User: The target is the antibiotic biosynthesis monooxygenase from Amycolatopsis: MTALVMCFELKRPVDESLRIALERWLEVARTVPGFVRFSFDASDTEAIATLVVDDPAVVDAINVAVGTTTWVDDNVGPYLARLPHVVQGEPIVESAAIG

The starting binder is a nanobody, numbered sequentially: QVQLVESGGGLVQPGGRLRLSCAASGFPGRIWFVQWYRQSPGTERELVAAIAIRGGMTDYGDSVKGRFTISRDNAKTTVYLEMNSLKPEDTATYYCSAFKNFRQYWGRGTQVTVSS

Computed backbone of the complex, before any changes:
């Protein structure tokens, strides 16, 4: 199980357009075998996206299902003040609420 | 097959210059950004520089700011790291990394040695 985390510094706040785009992406991504969970949390100036998948190859399947390999650049990129910080790891502790 | 290939490493004297290259091939669609990392034995990898392939936004680690310059040639899908005023503490294996849609790809690295 792999956690993929992107930390964003925003030059403008998340708005309705980005929220809708994220919801549409999630509607597709959650149908892919090996998808575990996704969250996008934001303040006016920062955001964190977390994608948890069974293994990194699931990300390739999500990109196929979404139909583009540039989704994050195209949709989140315009909001960013700087290039994101990326962390890849494993979930160490998480709630048992899914199950 | 996705590949990142670093080149341009070598042995240089303090105060010297090197130019590293990172050639990307086999990527389906556009790479968002490329980063250079470095690692000395016994240390964690340290971000050196980053560049967005589109728009050209750059970022640098504090220890190299003003001495290193990252640039790109989008026609050849190549990213460069110009290293000036090299110091013994710049001795490390330098890795390029490409990021695209929640996927991070790594090259095998190139050695830079700055002899005191």

Where does it sit?

Model: Its three CDR loops cover a hydrophobic patch around the target's Met6 and Val72, bordered by Asp60, Asp73 and Asp74. All structures and binding effects here are computed, not measured.

User: Take asparagine in place of the binder's Phe33, serine in place of Ala52 and tyrosine in place of Arg103. On the target, Phe33 contacts Leu83 and Pro84, Ala52 grazes Leu83, and Arg103 pairs with Asp60. Is this bad news for binding?

Model: Yes, predicted binding suffers badly. No reliable pose emerges, perhaps because hydrophobic packing and a salt bridge go together.

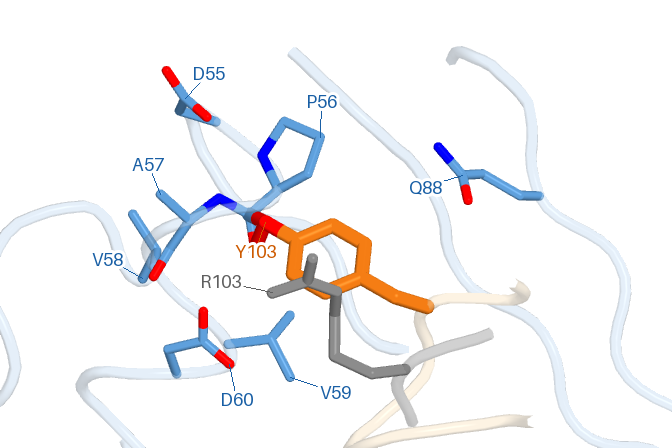
Tyrosine in place of Arg103 near the target's Val59 and Asp60, with the old side chain gray, the new orange and target residues blue. The close-ups each come from a single predicted structure, whose polar contacts are dashed; the text follows the consensus of the predictions, so the two can differ.

User: Tell me what methionine in place of Arg30, leucine in place of Ala50 and tyrosine in place of Phe99 do to affinity. Arg30 pairs with the target's Asp73 and Asp74, Ala50 skims Leu83, and Phe99 contacts Met6 and Val86.

Model: They sharply lower predicted affinity. The complex becomes uncertain, and no single substitution can be blamed.

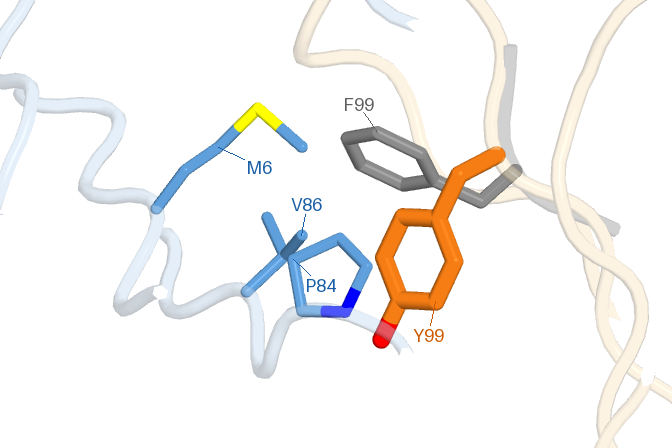
Tyrosine in place of Phe99, by the target's Met6 and Val86.

User: What happens with tryptophan in place of Met57, which lies against the target's Ala81 and Arg82?

Model: Binding likely drops steeply. There is no dependable pose to explain why.

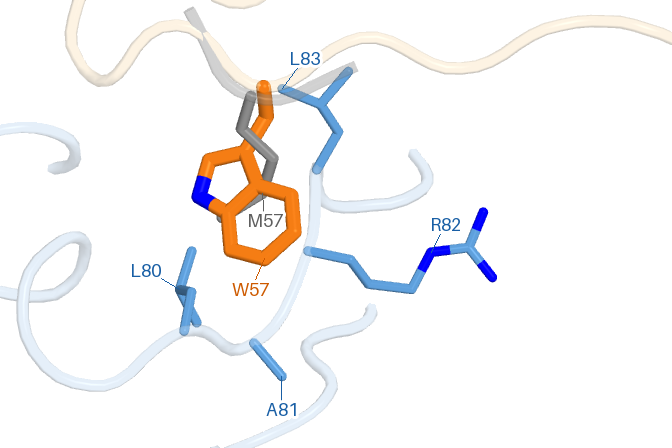
Tryptophan in place of Met57, by the target's Ala81 and Arg82.

User: Would that substitution help or hurt alongside phenylalanine in place of Trp32 and arginine in place of Gly55? Trp32 contacts the target's Met6, Val72, Asp73, Leu80 and Pro84; Gly55 has no steady partner.

Model: The trio is predicted to help, becoming the best design so far. Phe32 gives up Leu80, while Trp57 spans the target's Leu80 through Leu83. Arg55 adds a salt bridge to Asp73 and rests on Gly77 and Pro78. Since Trp57 fares poorly alone, the smaller ring at 32 may make room for it, or Arg55 may steady the loop.

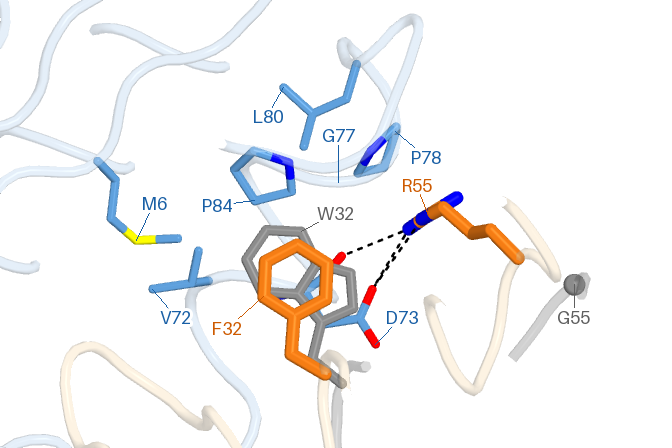
Phenylalanine in place of Trp32 and arginine in place of Gly55, near the target's Asp73 and Leu80.

User: From there, are methionine in place of Arg30, valine in place of Trp57 and tryptophan in place of Asn101 bad news? Arg30 now only brushes the target, while Asn101 hydrogen-bonds to its Asn63 and the backbone of Thr68, Thr69, Trp71 and Val72.

Model: Yes, modelled binding suffers. Met30 meets the target's Thr69 and Thr70, and Trp101 reaches Phe8 and Trp25, but Val57 loses contact. The added packing apparently cannot repay that loss and the missing hydrogen bonds.

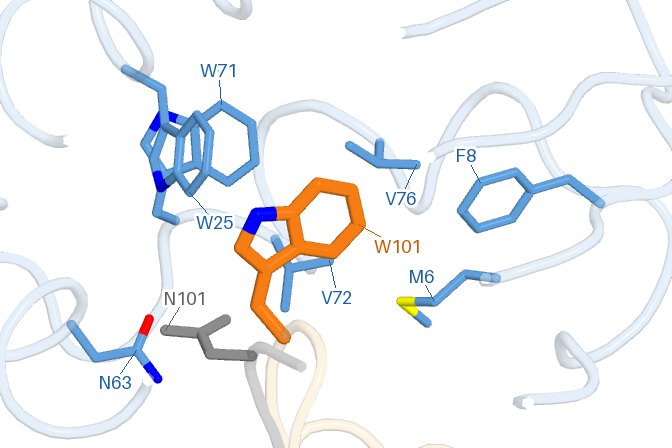
Tryptophan in place of Asn101, among the target's Phe8, Trp25 and Trp71.

User: Tell me what phenylalanine in place of Gly29, tyrosine in place of Phe33 and asparagine in place of Phe99 do. Gly29 grazes the target's Thr69 and Thr70; both rings touch its Val86.

Model: They greatly lower expected affinity. No convincing pose remains, possibly because polar groups land on a hydrophobic surface.

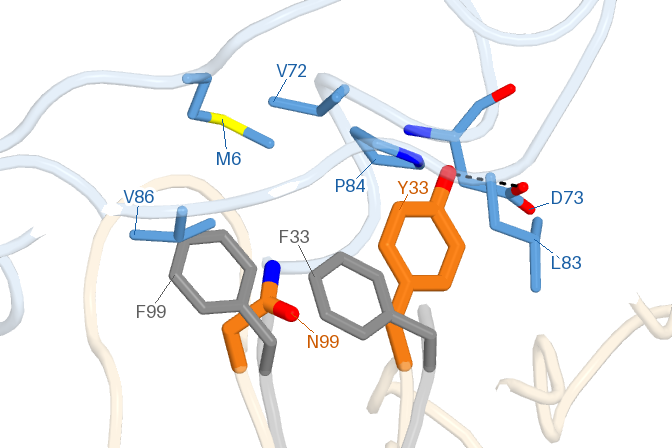
Tyrosine in place of Phe33 and asparagine in place of Phe99, near the target's Pro84 and Val86.

User: What happens with asparagine in place of Phe32, lysine in place of Arg54 and glutamine in place of Arg55? Phe32 covers the target's Val72 and Pro84, and the arginines pair with Asp74 and Asp73.

Model: Binding likely falls a long way. The pose is unreliable; removing both a ring and a positive charge could account for it.

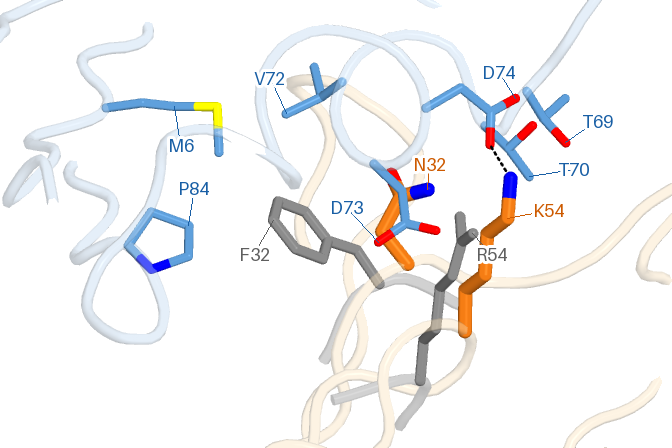
Asparagine in place of Phe32 and lysine in place of Arg54, near the target's Val72 and Asp74.

User: Would isoleucine in place of Thr58, glutamine in place of Lys100 and leucine in place of Phe102 help or hurt? Thr58 skims the target's Leu83, Lys100 hydrogen-bonds to Thr69, and Phe102 nestles among Leu4, Met6, Phe38, Ala49, Leu51 and Val72.

Model: They help in the prediction, giving the best design so far. Ile58 remains peripheral, Gln100 keeps a hydrogen bond to Thr69, and Leu102 retains only Leu4, Met6 and Leu51. The binder's Phe33 picks up Met6, but the contacts don't clearly explain the gain.

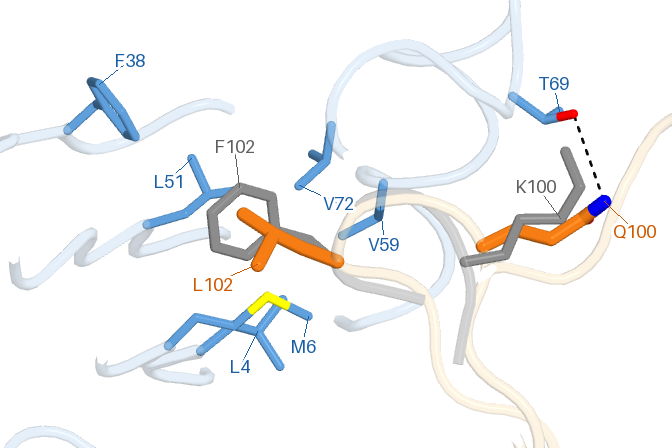
Leucine in place of Phe102 and glutamine in place of Lys100, near the target's Leu51 and Thr69.

User: Building on that, is leucine in place of Phe99, against the target's Met6 and Val86, bad news?

Model: Yes, predicted binding weakens. Leu99 keeps both partners, though the binder's Phe33 loses Met6. A flat ring may fill this space better.

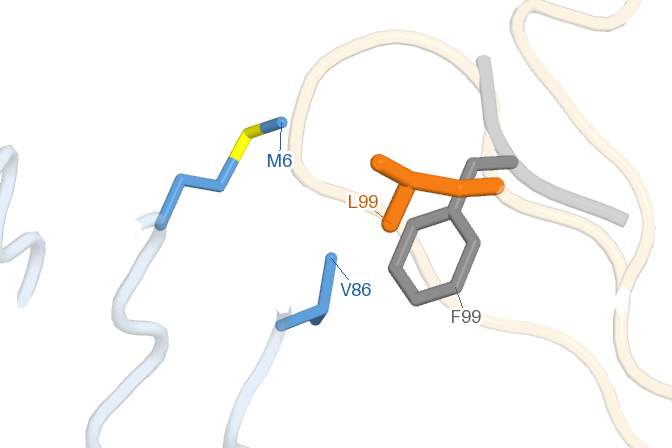
Leucine in place of Phe99, by the target's Met6 and Val86.

User: Tell me what histidine in place of Phe32 does. That ring sits on the target's Val72, Asp73 and Pro84.

Model: It lowers computed affinity drastically, leaving no trustworthy pose. Histidine is probably too polar for this largely hydrophobic spot.

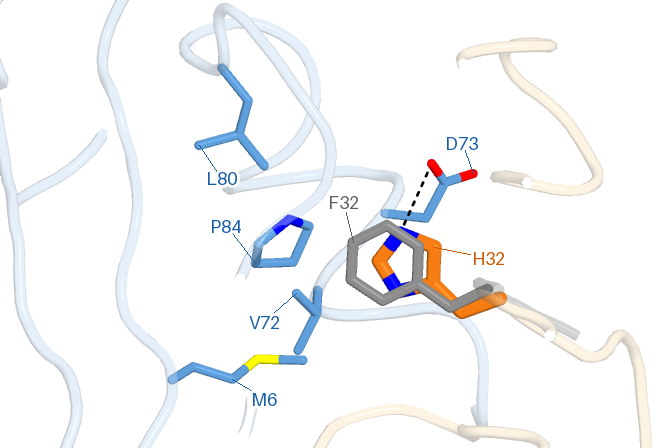
Histidine in place of Phe32, by the target's Val72 and Pro84.

User: What happens with alanine in place of Phe33, methionine in place of Trp57 and isoleucine in place of Phe99? These rings cover the target's Met6, Leu80 through Pro84, and Val86.

Model: Binding likely goes down. Ala33 hardly reaches the target, Met57 keeps only Arg82 and Leu83, and Ile99 only Val86. Smaller side chains seem to leave the surface underpacked.

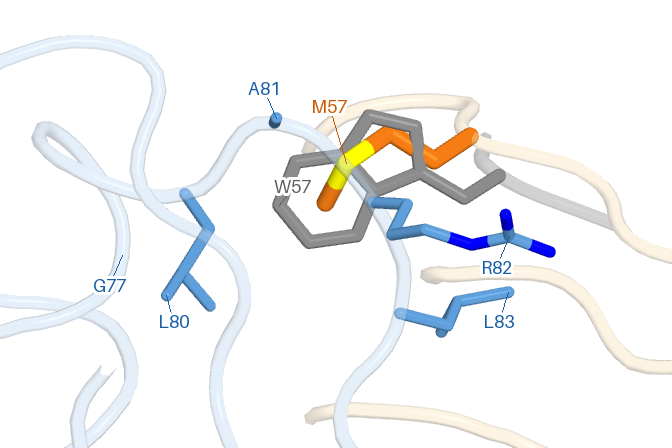
Methionine in place of Trp57, near the target's Arg82 and Leu83.

User: Would isoleucine in place of Phe33, arginine in place of Ile51 and tyrosine in place of Arg103 help or hurt? Phe33 contacts the target's Met6, Leu83, Pro84 and Val86, Ile51 grazes Leu83, and Arg103 pairs with Asp60.

Model: They are predicted to hurt considerably. Ile33 loses Met6 and Val86, Arg51 finds no steady partner, and Tyr103 forfeits the salt bridge. Each could contribute.

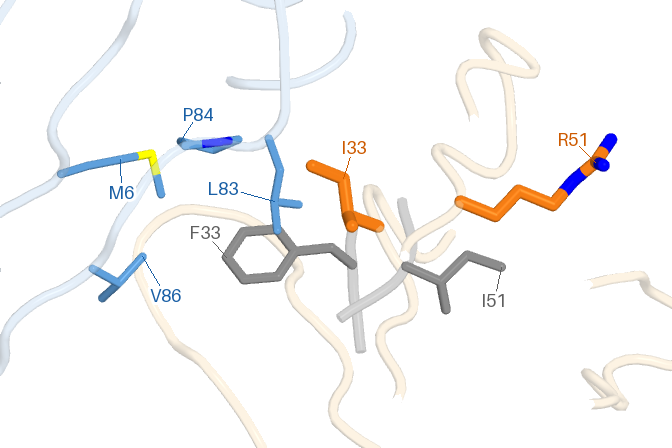
Isoleucine in place of Phe33 and arginine in place of Ile51, near the target's Leu83 and Pro84.

User: Are lysine in place of Arg55, aspartate in place of Asn101 and phenylalanine in place of Tyr105 bad news? Arg55 pairs with the target's Asp73, Asn101 holds its hydrogen-bond network, and Tyr105 brushes Asp60.

Model: Yes, expected binding declines. Lys55 leaves Asp73 and nears the target's like-charged Lys11, while Phe105 makes no steady contact. Asp101 keeps hydrogen bonds only to Trp71 and Val72, plausibly because its side chain cannot donate any.

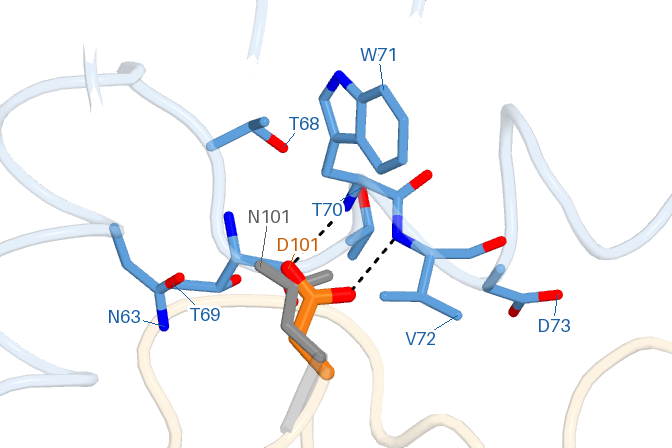
Aspartate in place of Asn101, near the target's Asn63, Trp71 and Val72.

User: Tell me what tyrosine in place of Arg30 does. In the best design so far, Arg30 pairs with the target's Asp73 and Asp74.

Model: It lowers predicted affinity. Tyr30 merely skims Thr69 and Thr70. Although the binder's Arg54 picks up Asp73, this acidic edge seems to favor the extra positive charge.

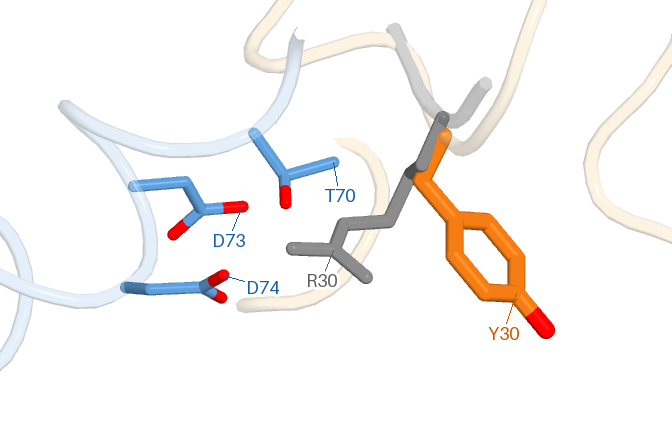
Tyrosine in place of Arg30, by the target's Asp73 and Asp74.

User: What happens with leucine in place of Ile51, tryptophan in place of Ile58 and asparagine in place of Arg103? Both isoleucines graze the target's Leu83; Arg103 pairs with Asp60.

Model: Binding likely drops sharply. Leu51 and Trp58 stay marginal, and Asn103 hydrogen-bonds to Asp60 and Asn63. Losing the salt bridge is a plausible cause, though not an isolated one.

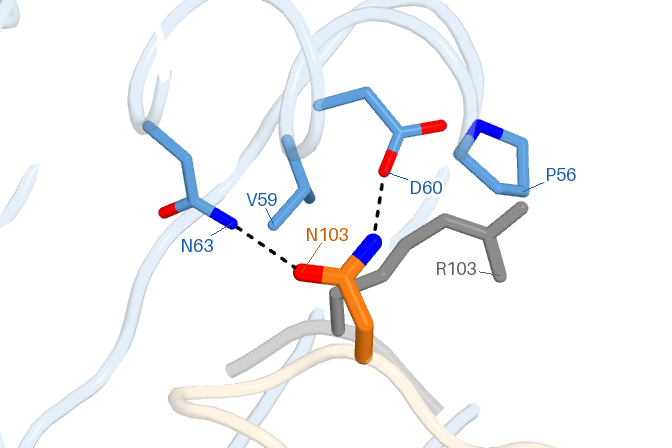
Asparagine in place of Arg103, near the target's Asp60 and Asn63.

User: Would phenylalanine in place of Leu102, which touches the target's Leu4, Met6 and Leu51, help or hurt?

Model: It helps in the model, making this the best design so far. The ring regains Phe38 and Ala49, apparently filling the pocket better. The earlier gain therefore probably comes from Ile58, Gln100 or both.

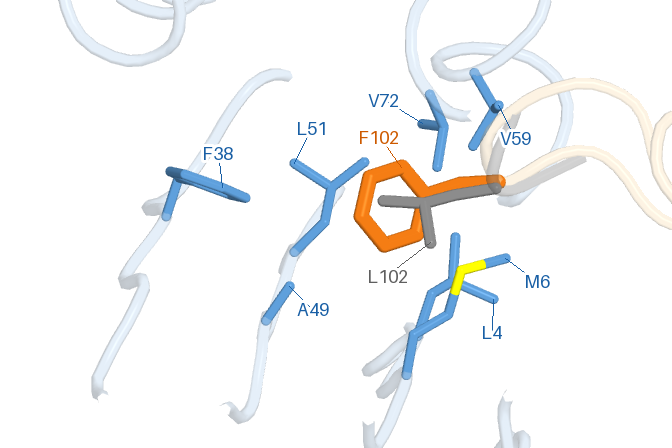
Phenylalanine in place of Leu102, among the target's Leu4, Phe38, Ala49 and Leu51.

User: Which design is best overall?

Model: That one, carrying Phe32, Arg55, Trp57, Ile58 and Gln100. It is predicted to bind far better than the start, with a confidently modelled interface: QVQLVESGGGLVQPGGRLRLSCAASGFPGRIFFVQWYRQSPGTERELVAAIAIRRGWIDYGDSVKGRFTISRDNAKTTVYLEMNSLKPEDTATYYCSAFQNFRQYWGRGTQVTVSS

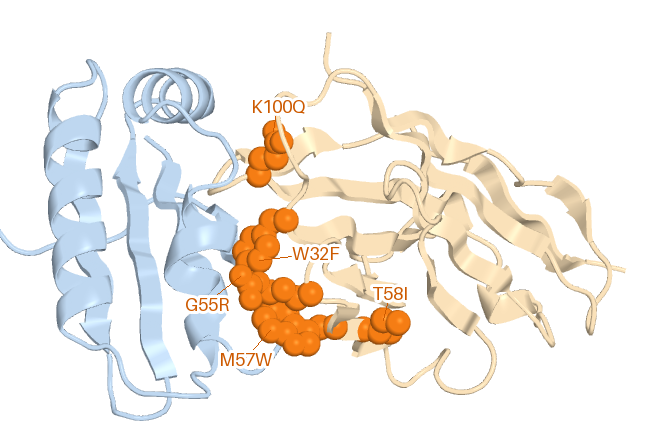
The final complex, with the target pale blue, the binder pale orange and side chains differing from the start as orange spheres.

User: What does this target want from a binder?

Model: The predictions favor phenylalanine at binder positions 32, 99 and 102, each supported by a single substitution, to cover the target's hydrophobic patch around Met6, Leu51, Val72 and Val86. Phe33 and Trp57 extend that packing toward Leu83, although Trp57 is favored only alongside Phe32 and Arg55.

Around the edge, they favor binder arginines at 30, 54 and 55 facing the target's Asp73 and Asp74, and at 103 facing Asp60. The binder's Asn101 supplies hydrogen bonds to the target's backbone, and Gln100 one to Thr69. Apart from Arg30, this evidence comes from combined substitutions and is less certain. The predictions argue against shrinking those rings or making them polar, removing those charges, or disturbing Asn101's hydrogen bonds.